Scientist: How does a nanobody grip a surface that mixes exposed aromatic rings, positive charges and loop backbone? That is the problem at this site on Arabidopsis thaliana S-protein homolog 13 (SPH13).

The target is: GRLELKNEISGVASVRKAKLAVRCWSNEDDLGWNMLKPKQSRIWKFTTMNMWPFQKTEFRCQFRSGFGTTNEDVVTVFSVKDGFRKQCGVGGDECFWVAKRDGFYLRRIVKDGGGDSRKKYVDVLKSKWVWKW

The starting nanobody, our first template, is: QVQLQESGGGLVQAGGSLRLSCAASGFTFWEYFMGWYRQAPGKEREFVAAISTNDWTYYADSVKGRFTISRDNAKNTVYLQMNSLKPEDTAVYYCATFNFDFEDWEYKMDHWGQGTQVTVSS

Backbone model:
Amino acid sequence: GRLELKNEISGVASVRKAKLAVRCWSNEDDLGWNMLKPKQSRIWKFTTMNMWPFQKTEFRCQFRSGFGTTNEDVVTVFSVKDGFRKQCGVGGDECFWVAKRDGFYLRRIVKDGGGDSRKKYVDVLKSKWVWKW
Amino acid sequence: QVQLQESGGGLVQAGGSLRLSCAASGFTFWEYFMGWYRQAPGKEREFVAAISTNDWTYYADSVKGRFTISRDNAKNTVYLQMNSLKPEDTAVYYCATFNFDFEDWEYKMDHWGQGTQVTVSS
């Protein structure tokens, strides 16, 4: 499997406002807080297993942008559960998330790269940035 | 240099209304969350209302339905319309900005003004 988080926050006067703080973890590892600069990605490659004893791979993240957080503070960004994998598009083995100025998006693959091997994407808004008190 | 200047405070009778203004300069206003905080004598500063860059509004439970926050990005100004005022609303009201701190990994009040006094008599 493959998980990518990309910071595409742009159209801002200050680089500080375009930075994204991300904390992600799996069942086994907490990676702590990290900063994504504009246009920077974090990529995880992993083996997905839905068999005992290697039953479930799940990645969860928290986000802090210059414009707030996601509506749900903890967002599942990858899961081997069938309902989740279908959301990532064709194949369901790769999930691609994009932070933009107005919110956090799932980038879905809607064309599998037919004759010219180019993929097409649709960005689906998952959460506007919100401020929680 | 970031500057926040509050105005519109004063003395008002219970049940009355006031409109606070906060003029901002020295930063790109529409990129910042703006909020209002208040501090009564002998108490800690408390959250009143905030408005996001996406025009979402947030209110403390004690002021919901009575106070309305708004912003005018063309004038670099945030407003607090305060209706149905009560004596417990008496405080110094501060306009503030927030930003994320990449050293402590938390949102912090970044800048605030000198405040404006609101006094509500019974």

Colleague: It has to cover nonpolar surface while leaving polar groups with partners or water. All structures and binding effects here are predictions, not measurements, and may be mistaken. Numbering is sequential along each chain, not by antibody convention.

Scientist: What does Phe98Thr do in the binder's CDR3?

Colleague: Phe98 rests against the target's Trp131 and Trp133. The candidate ranks about the same. Threonine reaches only Trp131, so the ring seems dispensable.

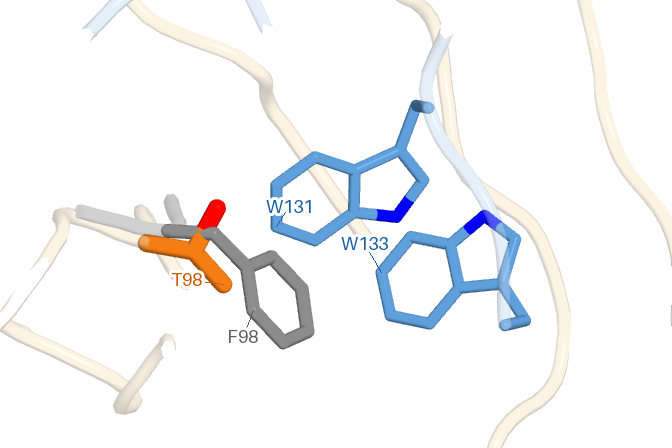
Phe98Thr beside target Trp131 and Trp133, with the old side chain gray, the new one orange and target residues blue. Each close-up shows one of several predicted models, with close polar atoms joined by dashes; a bond that most other predictions lack is treated as absent in the text.

Scientist: And Phe102Met, in the same loop?

Colleague: Phe102 lies against target Lys19, Ala21 and Met35. This candidate is less likely to bind, by the model. Its placement is uncertain; perhaps a flexible chain cannot replace a flat ring here.

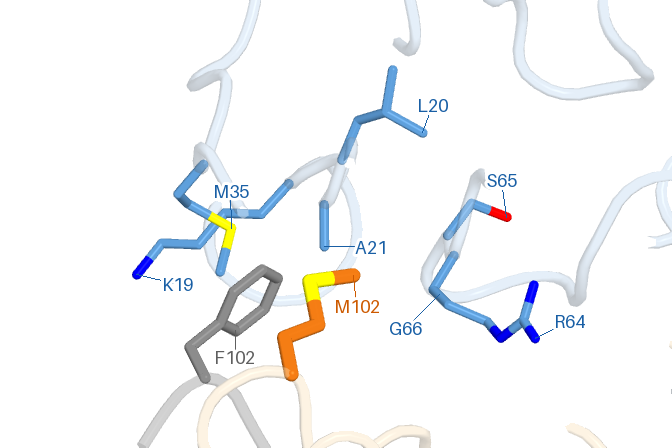
Phe102Met with target Lys19, Leu20, Ala21 and Met35.

Scientist: What about Phe98Leu?

Colleague: Again replacing the ring beside target Trp131 and Trp133 leaves the ranking essentially unchanged. There is no dependable structure to show what leucine touches.

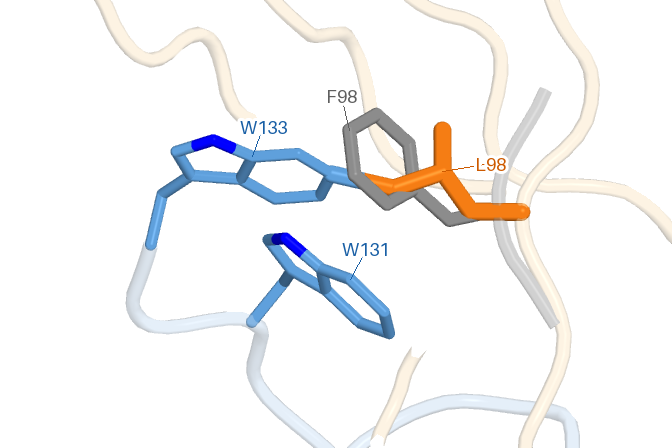
Phe98Leu with target Trp131 and Trp133.

Scientist: And Phe98Ile, at those same tryptophans?

Colleague: That ranks better and becomes the template. Isoleucine touches both; binder Tyr58 gains target Lys132, while binder Ala50 loses Trp133. Isoleucine may fit because it combines threonine's branching near the backbone with leucine's nonpolar bulk.

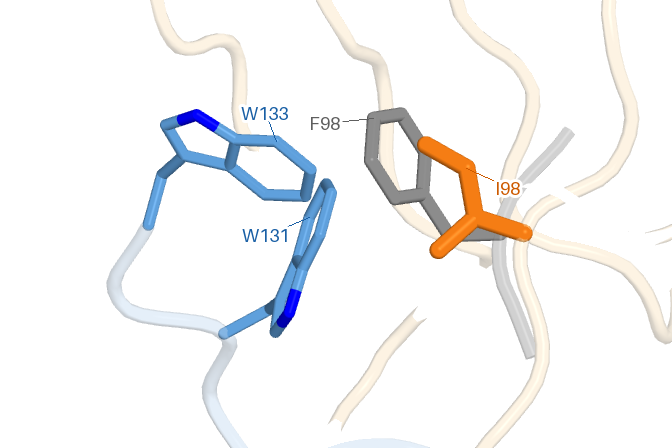
Phe98Ile with target Trp131 and Trp133.

Scientist: How does Glu31Gln+Asn99Ser fare?

Colleague: In CDR1, Glu31 touches target Val12 and Ala13, hydrogen-bonds to Ala13's backbone, and bonds through its own backbone to Lys17. Asn99, in CDR3, meets target Arg16. The calculation strongly disfavors the pair. No reliable arrangement emerges. Losing negative charge near basic residues may hurt, but neither swap is isolated.

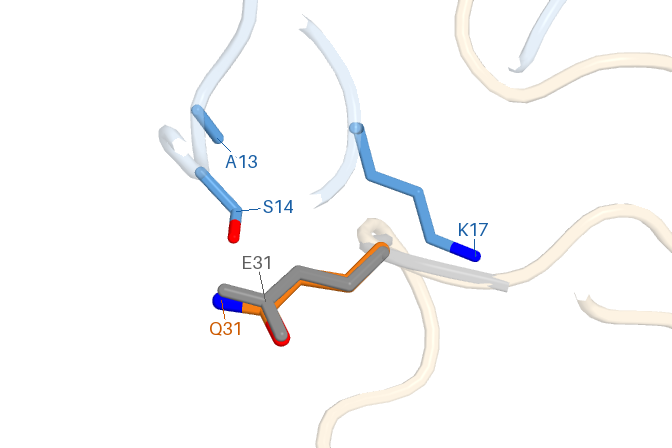
Glu31Gln with target Ala13, Ser14 and Lys17, the old binder overlaid on the new pose.

Scientist: What happens with Trp56Lys in CDR2?

Colleague: Trp56 covers target Val130. The candidate ranks far worse, and its position is unresolved. Lysine plausibly gives up nonpolar cover while bringing positive charge to an already basic site.

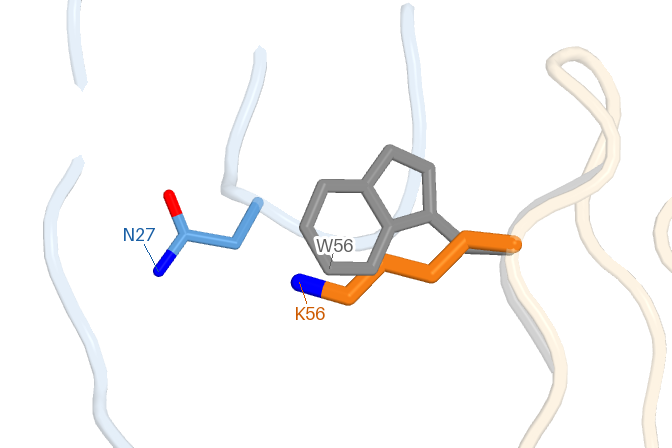
Trp56Lys with target Asn27, the old binder overlaid on the new pose.

Scientist: And Trp105Thr in CDR3?

Colleague: Trp105 spans target Ala21, Trp33, Asn34 and Met35. By the model, this version is much less likely to bind. Its contacts are uncertain, but threonine is presumably too small to bridge that patch.

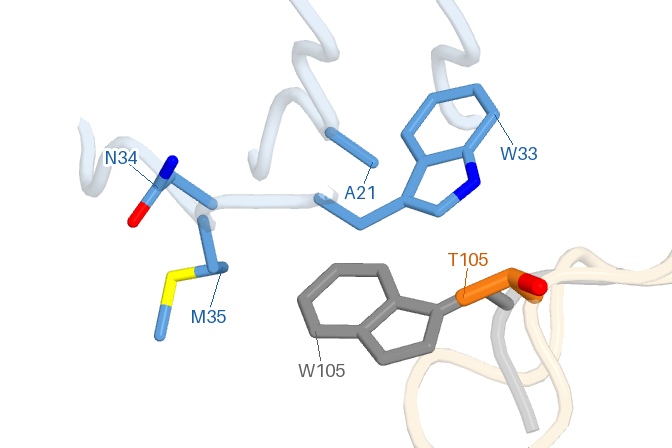
Trp105Thr with target Ala21, Trp33, Asn34 and Met35.

Scientist: What of Asn99Asp+Met109Phe, both in CDR3?

Colleague: Asn99 touches target Arg16, while Met109 has no consistent partner on the target. The calculation favors this pair, and both swaps enter the template. Asp99 forms salt bridges with the target's helical Arg16 and Lys17, and Phe109 grazes Trp133, although binder Phe100 loses a backbone hydrogen bond to Arg16. Charge pairing is a plausible reason, but either swap could contribute.

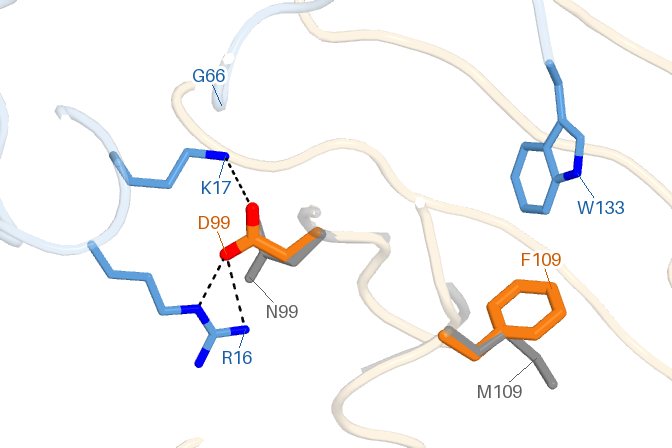
Asn99Asp+Met109Phe with target Arg16, Lys17, Gly66 and Trp133.

Scientist: How does Phe102Tyr compare?

Colleague: Phe102 now contacts target Lys19, Leu20, Ala21 and Met35. The candidate ranks about level, so phenylalanine stays. Tyrosine hydrogen-bonds to Lys19's backbone but loses Leu20. Elsewhere, binder Tyr107 gains target Trp133, and binder Tyr58 loses Lys132. These trades may cancel, and a new hydrogen bond often just replaces one with water.

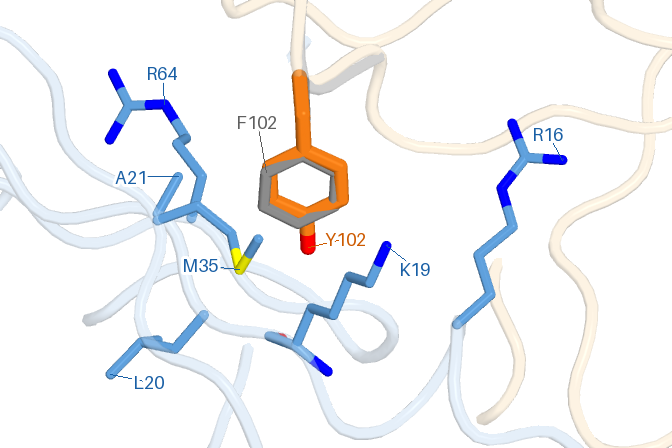
Phe102Tyr with target Lys19, Leu20, Ala21 and Met35.

Scientist: What does Phe33Met do in CDR1?

Colleague: The binder's Phe33 sits against target Phe67, Gly68 and Trp131. This candidate probably ranks worse. Methionine keeps those partners, so local contacts don't explain it, though binder Ala50 loses target Trp131 and binder Tyr58 loses Lys132.

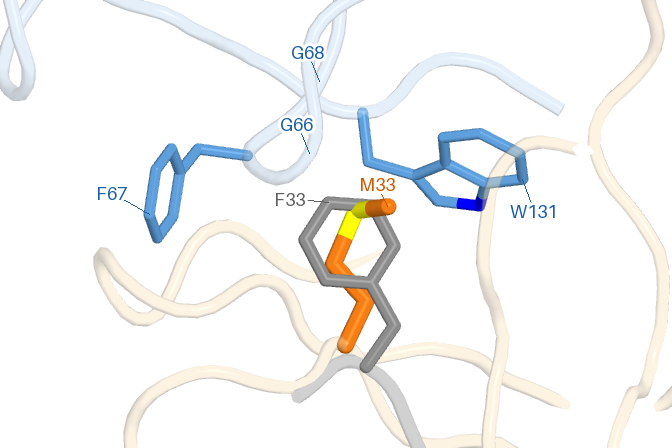
Phe33Met with target Gly66, Phe67, Gly68 and Trp131.

Scientist: And Phe33Ile, facing that same patch?

Colleague: It is more likely to bind, by the model, and becomes the template. Isoleucine keeps target Phe67 and Trp131 but releases Gly68, and the binder's framework Phe47 gains Trp131. A compact, branched side chain may let that tryptophan settle better than a bulky ring or flexible methionine does.

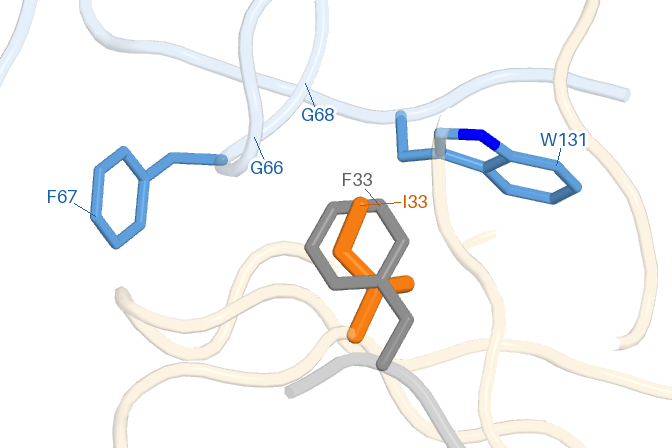
Phe33Ile with target Gly66, Phe67, Gly68 and Trp131.

Scientist: Where does Glu31Trp+Tyr107Glu land?

Colleague: Glu31 has its earlier contacts plus target Phe67. Tyr107, in CDR3, nestles among target Arg64, Gly68, Thr69 and Trp131, hydrogen-bonding to the backbone of Ser65 and Gly68. The pair ranks far worse, with no trustworthy geometry. Losing tyrosine's network could explain that, as could crowding at binder position 31.

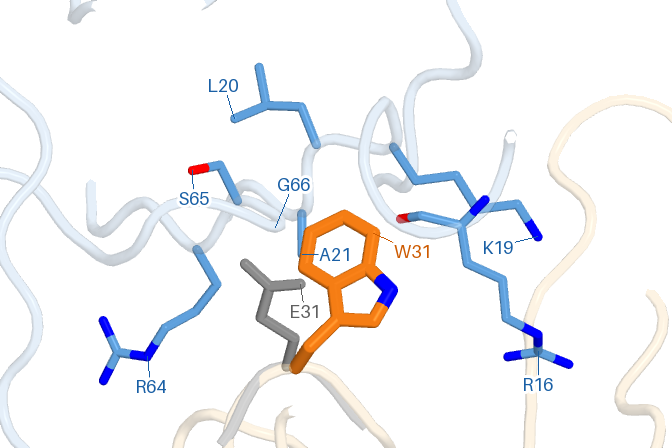
Glu31Trp with target Arg16, Lys19, Ala21 and Arg64, the old binder overlaid on the new pose.

Scientist: And Thr28Met+Tyr107Asp?

Colleague: Thr28, in CDR1, touches target Ala13, and Tyr107 holds the loop just described. This candidate is heavily disfavored by the calculation and cannot be placed reliably. Both candidates with an acid at 107 fall sharply, suggesting tyrosine matters, but each carries another swap.

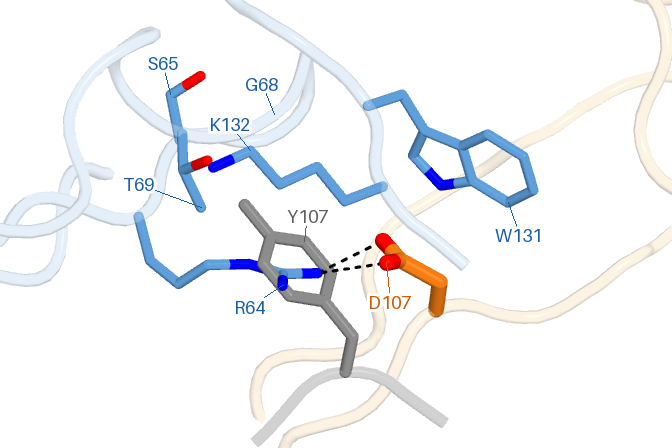
Tyr107Asp with target Arg64, Ser65, Gly68, Thr69 and Trp131.

Scientist: What about Asp99Trp?

Colleague: Asp99 pairs with target Arg16 and Lys17. The swap makes binding far less likely, by the model. Tryptophan's contacts are unclear, but it cannot form those salt bridges, and its bulk may crowd the helix.

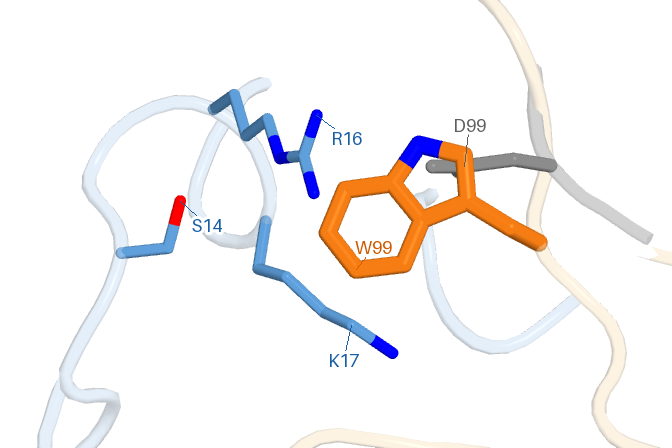
Asp99Trp with target Ser14, Arg16 and Lys17.

Scientist: Which candidate ranks best overall?

Colleague: The template carrying Phe33Ile+Phe98Ile+Asn99Asp+Met109Phe. It ranks far better than the start, and its interface is predicted with confidence.

Its sequence is: QVQLQESGGGLVQAGGSLRLSCAASGFTFWEYIMGWYRQAPGKEREFVAAISTNDWTYYADSVKGRFTISRDNAKNTVYLQMNSLKPEDTAVYYCATIDFDFEDWEYKFDHWGQGTQVTVSS

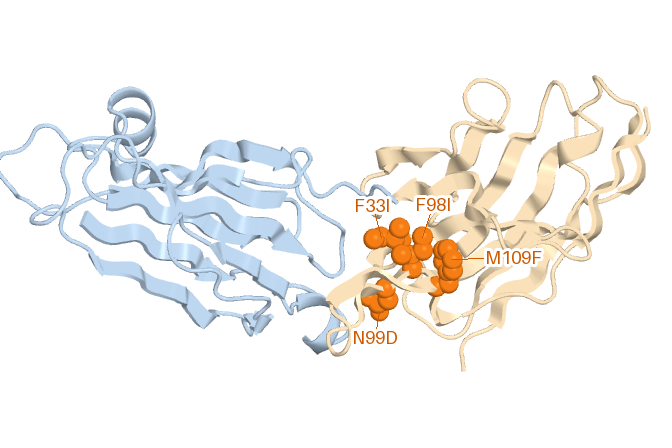
The whole final complex, with the target pale blue, the binder pale orange and side chains that differ from the start as orange spheres.

Scientist: So what does this target want from a binder?

Colleague: The predictions favor isoleucine at binder positions 33 and 98, both against target Trp131. Nonpolar character alone seems insufficient, since leucine at 98 brings no gain and methionine at 33 probably costs something. They also favor Asp99, facing target Arg16 and Lys17, together with Phe109 beside target Trp133, though that gain belongs to the pair.

Elsewhere they favor aromatic rings on the binder: Trp56 over target Val130, phenylalanine or tyrosine at 102 against target Ala21 and Met35, and Trp105 across target Ala21, Trp33 and Asn34. Binder Tyr107 and Glu31, which hydrogen-bond to target backbone, look worth keeping, although that evidence comes from paired swaps. The changes to avoid, by these predictions, are trading those rings for small, flexible or charged side chains, and putting a bulky ring in place of the acid at 99.